# A helical minibinder on the ribonuclease VapC

The starting design is an 86-residue minibinder that lays two helices against the bacterial ribonuclease VapC.

Target: MILLDTNIVVAYLNGRANLAQQIADHLPEIAIPSLVAAELYFGACASTRAEENLAKLDRFLQIIPTVNFDLSAARTCGTLKADLRKRGRPTGEVDAWIAAMALTHTATLVTHNTKDFQHIAGLRLEDWLATSS

Starting design: NDNDPGSPAGKRRRRIPANEAVLAKLKGLRAETIVAIKETQAAMKAEKSKVTFDRLARFLKGLKDGLATILAFMARTEEHLARDRQ

A model of the two together, with the target as the first chain:
């Protein structure tokens, strides 16, 4: 399973050609956290072209399934946040939820903000917008 | 054995059912989106309010962009199925 963060989906919707190919190549494996879907719908509703963006986003999210934040992810999130706090490295609430979903599903998290996640043990990260070094 | 998920043959067999399921879902979404486009076009033809007509036209553009995405993903999924079935 591959989970997409908000910045990756926004970049795809804005026409980044390498993301279109990577999403198409991994299509059976890709899902979107429900919290990311909520952020995307907020952005569409708040936009000047809300009707256009909502219709486009509805079709995209029918193609790409969503994954709900369930009780298993909630337990993982609580454990993760407690461990990070004990080590003096607290993580933002939304980032902890997204990381917990990826850990619970044994998924790779694709994000352009890998710095916000790289200290989380066992979390597999990729950045499909990064240039190779 | 061909059931080893780590071998190239095992990977291809797992991908064929997954890609078939994705293609079937995309075909259903294509049909639904074509219906939504036709219904929106019909509503625009009957609409007398400029404000409502312009909102429907923006919605229609979003539907057409969504259809283009569905068709692009279908073409790529069909390429994967054709390669994996050889």
């Amino acid at each position: 399973m591959i989970l997409l963060d908000t910045n990756i989906v926004v970049a795809y919707l804005n026409g980044r050609a390498n993301l279109a190919q990577q999403i198409a190549d991994h299509l059976p494996e890709i899902a979107i956290p429900s919290l990311v879907a909520a952020e995307l719908y907020f952005g569409a509703c708040a936009s000047t072209r809300a009707e256009e963006n909502l219709a486009k986003l509805d079709r995209f999210l029918q193609i790409i399934p969503t994954v709900n934040f369930d009780l298993s992810a909630a337990r993982t999130c609580g454990t993760l946040k407690a461990d990070l706090r004990k080590r003096g490295r607290p993580t933002g609430e939304v980032d902890a939820w997204i990381a917990a979903m990826a850990l619970t599903h044994t998924a790779t998290l694709v994000t352009h903000n890998t710095k916000d996640f790289q200290h989380i043990a066992g979390l597999r990260l990729e950045d499909w917008l990064a240039t190779s070094s | 054995n061909d059931n080893d998920p780590g071998s190239p043959a095992g990977k291809r067999r797992r991908r064929i059912p997954a890609n078939e399921a994705v293609l079937a879902k995309l075909k259903g979404l294509r049909a639904e989106t074509i219906v939504a486009i036709k219904e929106t076009q019909a509503a625009m033809k009957a609409e007398k309010s400029k404000v409502t007509f312009d909102r429907l036209a923006r919605f229609l553009k979003g539907l057409k962009d969504g259809l283009a995405t569905i068709l692009a993903f279908m073409a790529r999924t069909e390429e994967h199925l054709a390669r994996d079935r050889q």

On helix 1, binder V22, L26 and L29 cover target L27, P28, Q62 and I63. On helix 2, binder F73 sits among target Y12, I23, A24, L27 and I63. To either side, binder R55, K61 and R76 form salt bridges with target E51, E52 and D25, respectively.

All structures and outcomes here are model predictions, untested by experiment. Each trial modifies the best design so far and is judged against it.

## Helix 2 and the target's acidic residues

Trial 1 makes the replacement K61D, a probable large impairment. Binder K61 lies against target E52 and pairs with its charge. Aspartate is shorter and negative, so it likely turns attraction into repulsion, and the model can no longer place the binder reliably.

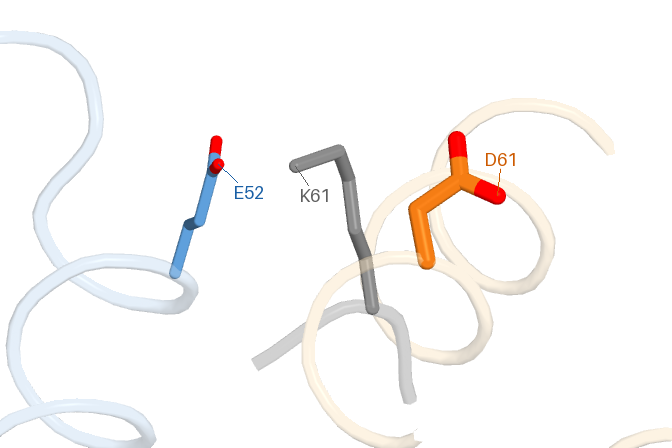
K61D beside target E52, with the old side chain gray, the new one orange and the target's residues blue. Here and below, any dashes link polar atoms that lie close in one sampled model; the text goes by what most predictions agree on, which may be fewer bonds.

In trial 2, the binder with R55K and I70L is predicted to be much weaker. Binder R55 has a salt bridge to target E51, and binder I70 rests on target I63. Both replacements preserve chemical character while altering shape, yet no dependable complex emerges. This trial cannot separate their effects.

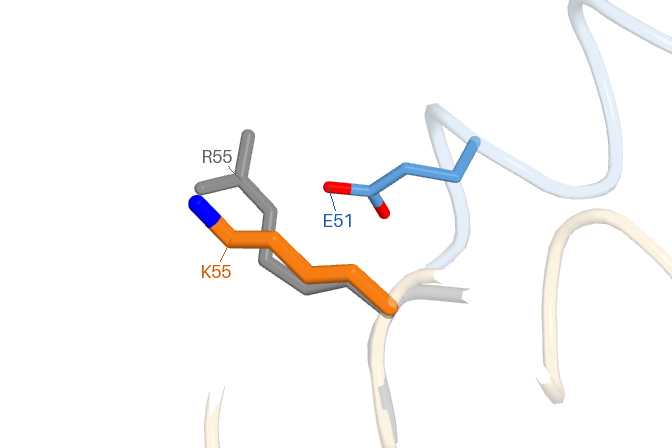
R55K near target E51, with the variant overlaid on the earlier pose.

For trial 3, G28T with R76K, the prediction is better. Binder position 28 has no lasting target contact as either residue, while K76 keeps the arginine's contact with target A24 and its salt bridge to D25. The contacts do not explain the gain, although threonine may steady helix 1 better than flexible glycine. Both replacements are carried forward.

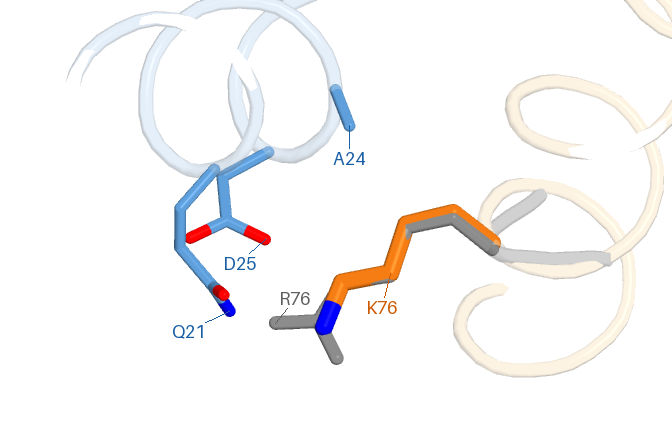
R76K beside target Q21, A24 and D25.

## Along helix 2, from target R59 to D25

Trial 4 combines R55K and G66Y, a probable improvement. Binder G66 only grazes target R59, whereas tyrosine lies against R59 and I63 and hydrogen-bonds to the R59 backbone. The ring plausibly fills space that glycine leaves empty. Binder K55 gives up the salt bridge to target E51, as does binder R58, and binder K25 loses its contacts with target Q62 and I63. Meanwhile, binder K76 and H80 make new contacts with target D25. Both replacements are kept, though this trial alone cannot divide the credit.

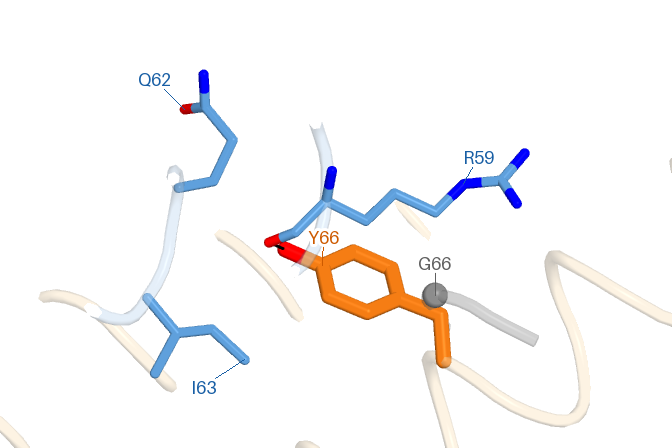
G66Y beside target R59, Q62 and I63.

In trial 5, the binder with H80K is predicted to be weaker. Binder H80 hydrogen-bonds to the backbone of target D25. Lysine reaches the backbones of both A24 and D25 and leans on D25, so the contacts offer no explanation for the decline. A richer set of contacts need not make a better design, and H80 stays.

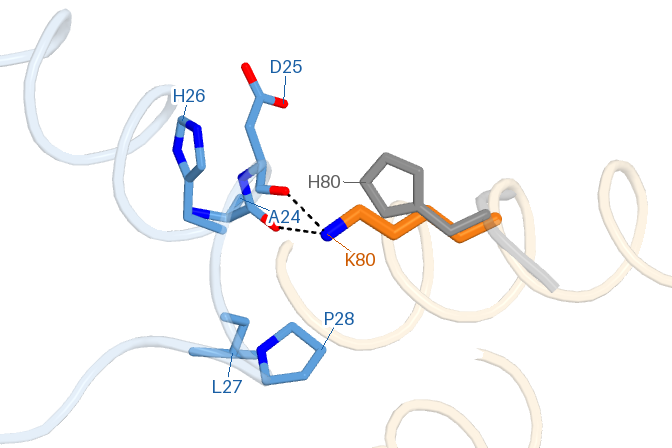
H80K beside the target stretch from A24 to P28.

For trial 6, K76E, the prediction is far worse. Binder K76 lies across target A24 and D25 and forms a salt bridge with the latter. With glutamate, no reliable pose is found. Arginine and lysine both serve here, which suggests that the positive charge facing D25 matters.

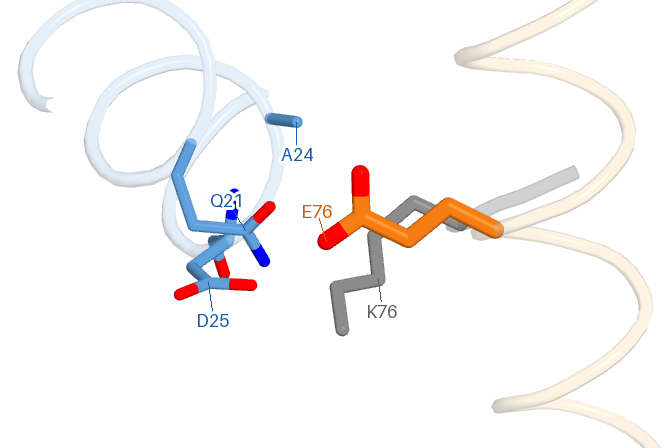
K76E near target Q21, A24 and D25, overlaid on the earlier pose.

## The nonpolar patch around target L27 and I63

Trial 7 pairs A18V with F73D, a probable large impairment. Binder A18 only brushes target P28, but binder F73 nestles among target I23, A24, L27 and I63. The variant has no well-defined placement. Burying a carboxylate among nonpolar side chains is costly, making F73D the likelier cause, though A18V may contribute.

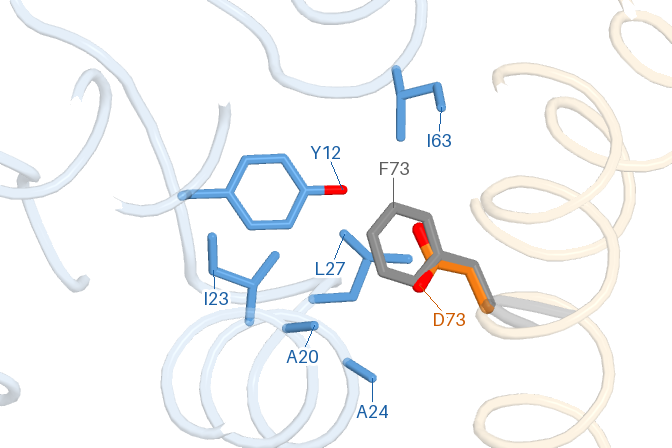
F73D among target Y12, A20, I23, A24, L27 and I63, overlaid on the earlier pose.

In trial 8, the binder with L26I and Y66R is predicted to be much weaker. Binder L26 and Y66 both touch target I63, and Y66 also engages target R59. The model cannot settle on a complex. Arginine would bring like charge close to R59, and isoleucine branches nearer the backbone than leucine, so either could spoil the fit.

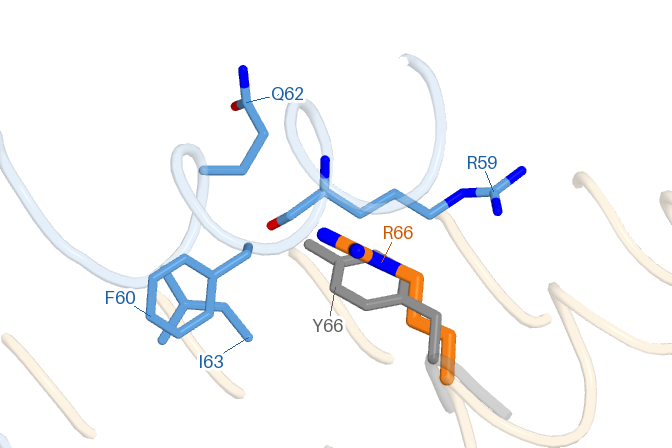
Y66R near target R59, F60, Q62 and I63, overlaid on the earlier pose.

For trial 9, F73L, the prediction is far worse. Leucine preserves the nonpolar character of binder F73, yet the binder's position becomes uncertain. Hydrophobicity alone therefore seems insufficient: spanning target I23, A24, L27 and I63 probably takes the size and flat shape of the ring.

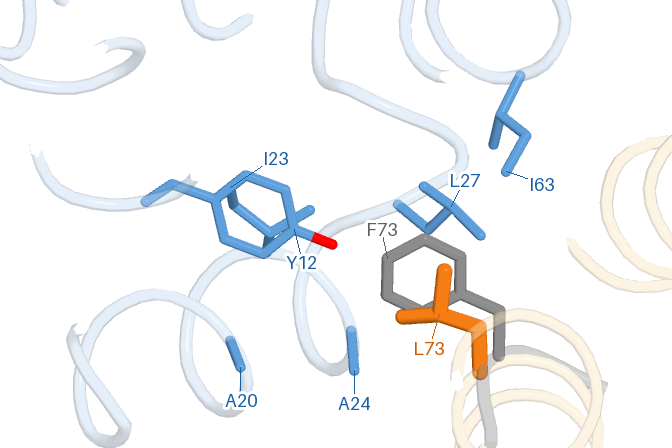
F73L among target Y12, A20, I23, A24, L27 and I63, overlaid on the earlier pose.

Trial 10 introduces V22H and L26N, a probable large impairment. Binder V22 covers target L27 and P28, and binder L26 covers target I63. With both replaced, no trustworthy pose remains. Polar side chains would likely shed water here without finding good hydrogen-bond partners, though neither replacement is tested alone.

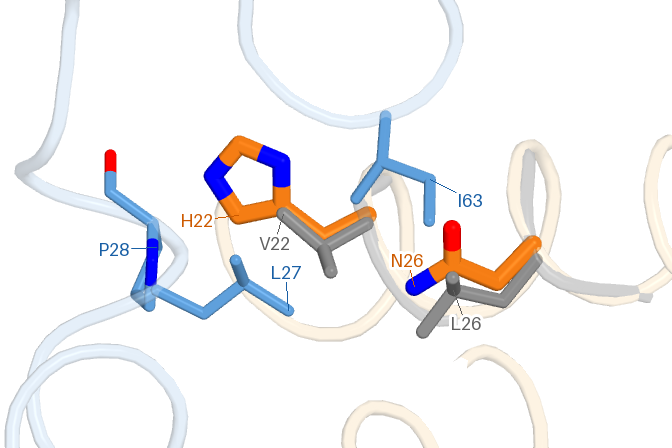
V22H and L26N near target L27, P28 and I63, overlaid on the earlier pose.

## The rim of the patch

In trial 11, the binder with Y66F and H80Y is predicted to be weaker. Binder F66 still rests on target R59 and I63 but lacks the hydroxyl that bonds to the R59 backbone. Binder Y80 touches and hydrogen-bonds to target D25 in place of histidine's backbone bond, while binder K76 loses its close packing there. The missing hydroxyl is a plausible cause, but so is the rearrangement at D25.

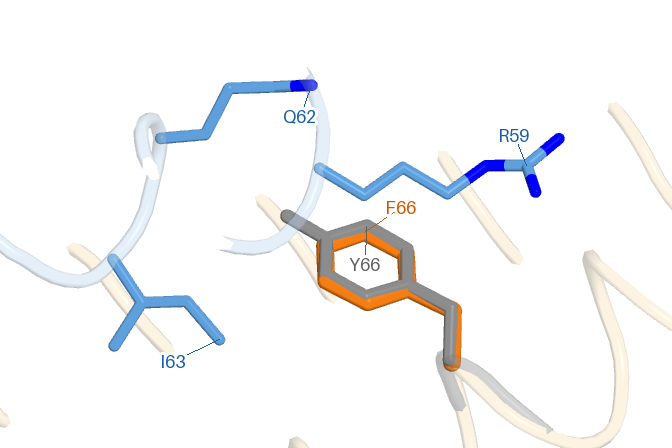
Y66F beside target R59, Q62 and I63.

For trial 12, N19M, the prediction is far worse. Both asparagine and methionine at this helix 1 position make only glancing contact with target P28. The whole binder shifts, however, and both the packing of its K76 and the backbone hydrogen bond of its H80 at target D25 are lost. The local contacts do not reveal why so peripheral a residue moves the pose.

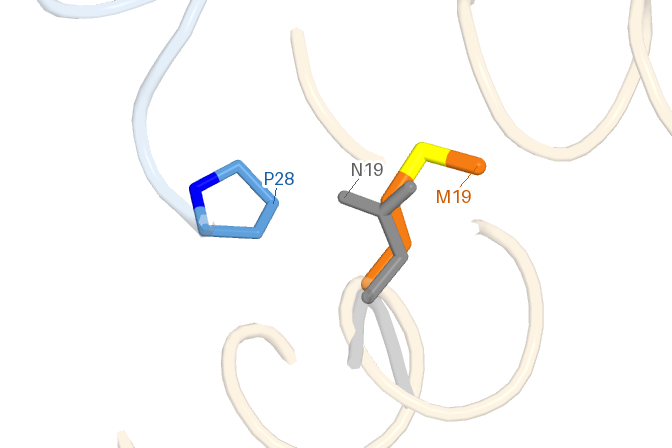
N19M beside target P28.

Trial 13 combines Y66E and T77D, a probable large impairment. Binder Y66 lies on target R59 and I63, binder T77 skims target L27, and the variant cannot be placed with confidence. Glutamate might seem a natural partner for R59, but it gives up the ring over I63, while aspartate puts charge beside nonpolar L27. Either could account for the loss.

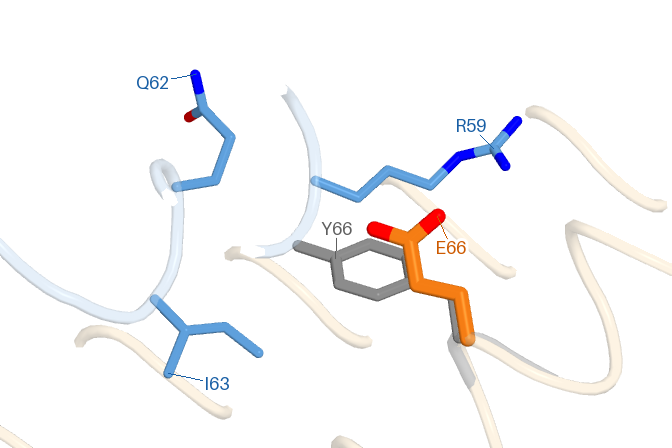
Y66E near target R59, Q62 and I63, overlaid on the earlier pose.

In trial 14, the binder with L29Y is predicted to be weaker. Like leucine, binder Y29 touches target Q62 and I63, and it adds a hydrogen bond to the Q62 backbone. Binder Y66, however, loses its bond to the backbone of target R59. The larger side chain may disturb its neighbor on this shared surface.

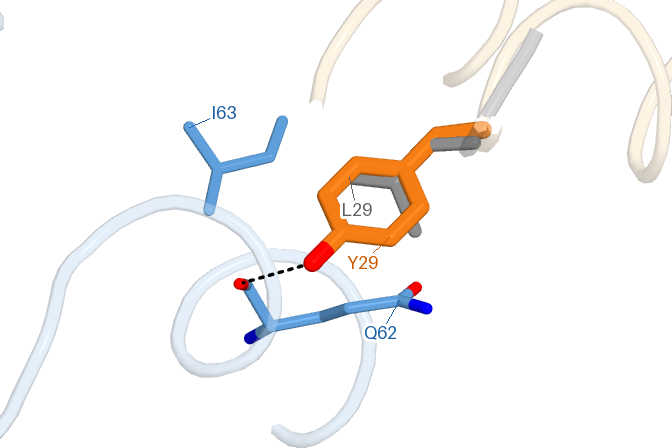
L29Y beside target Q62 and I63.

For trial 15, A18V with Y66K, the prediction is far worse. Binder A18 has only a light contact with target P28, whereas Y66 supplies a ring and a hydrogen bond at target R59. No reliable arrangement survives. Lysine removes the ring and sets a positive charge near R59, a plausible cause, although A18V is again not isolated.

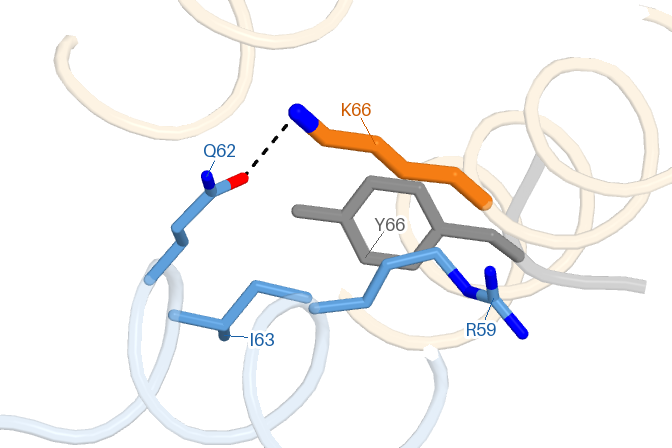
Y66K near target R59, Q62 and I63.

Trial 16 pairs L26I with L29F, a probable large impairment. Both binder leucines meet target I63, and L29 also meets Q62. The replacements remain nonpolar, yet the pose is left unresolved. Together with L29Y, this suggests that a ring suits position 29 poorly, but L26I appears in another much weaker variant and may be responsible.

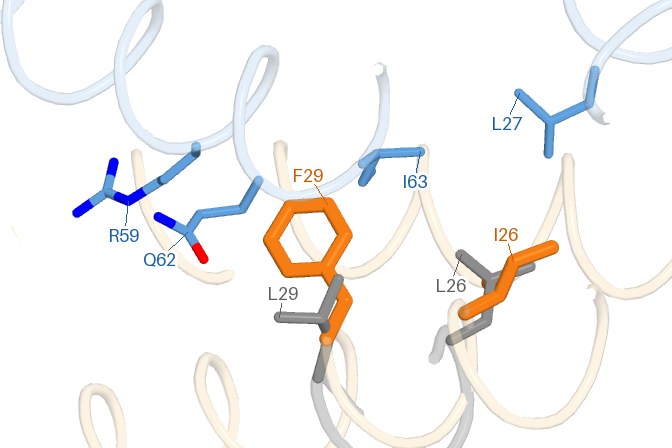
L26I and L29F near target L27, R59, Q62 and I63, overlaid on the earlier pose.

## The N-terminal end of helix 2

In trial 17, the binder with F59E is predicted to be stronger. Binder F59 by now scarcely reaches target R59, and glutamate makes no persistent target contact, so direct contacts do not explain the gain. Replacing a little-used nonpolar ring with a solvent-friendly acid may help, as may longer-range attraction to target R59. The replacement is carried forward.

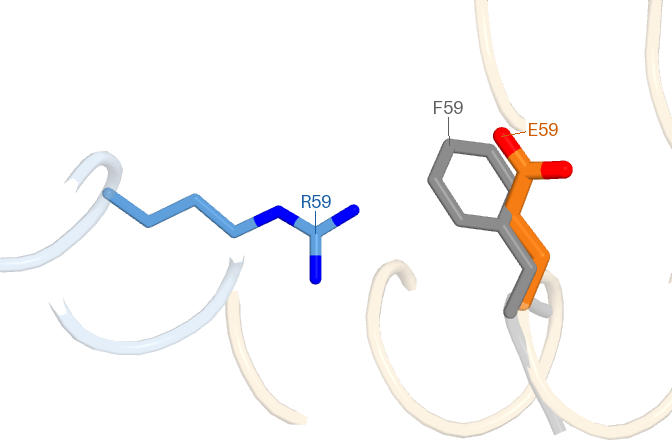
F59E near target R59.

For trial 18, K55R, the prediction is essentially no difference. Binder K55 has no steady partner, and the restored arginine only brushes target E51 without recovering its salt bridge. Lysine stays. This indifference suggests that G66Y drives the gain in trial 4 and that I70L causes the loss in trial 2, although the surrounding sequences differ.

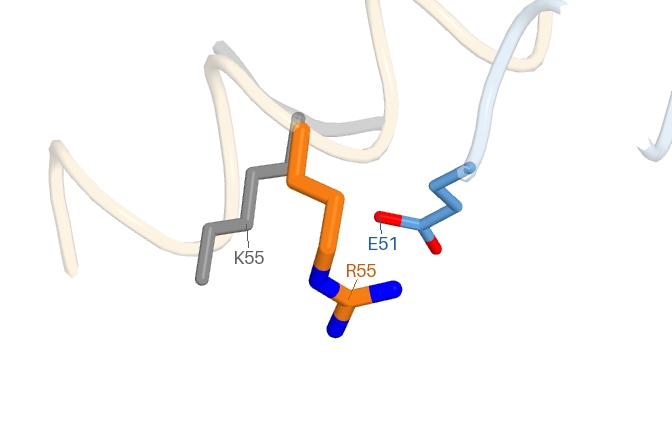
K55R near target E51.

## What the target wants from a binder

The best design overall carries G28T, R55K, F59E, G66Y and R76K. It is predicted to be far better than the start, with a confidently modelled interface.

Final design: NDNDPGSPAGKRRRRIPANEAVLAKLKTLRAETIVAIKETQAAMKAEKSKVTFDKLARELKGLKDYLATILAFMAKTEEHLARDRQ

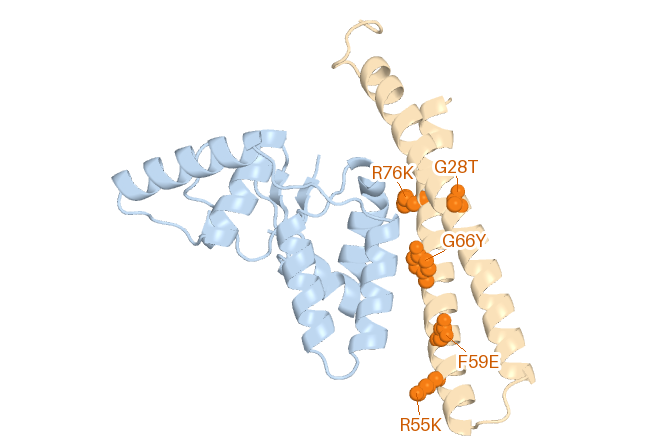
The final complex, with the target pale blue, the binder pale orange and the side chains that differ from the start as orange spheres.

The predictions favor a closely fitted nonpolar core around target L27 and I63. Binder position 73 calls for phenylalanine, with even leucine falling far short. Helix 1 completes the cover with aliphatic V22, L26 and L29, and binder I70 is probably best left alone. At binder position 66, the preferred residue is tyrosine, whose ring lies on target R59 and I63 and which, in the final model, hydrogen-bonds to Q62 and the R59 backbone.

Around this core, the predictions favor positive side chains facing the target's acids. Binder K76 pairs with target D25, and binder R58 pairs with target E52 in the final model, a role K61 holds at the start. Binder position 55 accepts lysine or arginine, and position 59 does better as glutamate than as phenylalanine.

The predictions disfavor acids at binder positions 61 and 76, tyrosine at 29, methionine at 19 and lysine at 80. Polar replacements at 22 and 26, or charges at 66 and 73, also appear unfavorable, though that evidence comes from paired replacements. An added hydrogen bond is not enough to recommend a replacement, particularly when it displaces one already in place.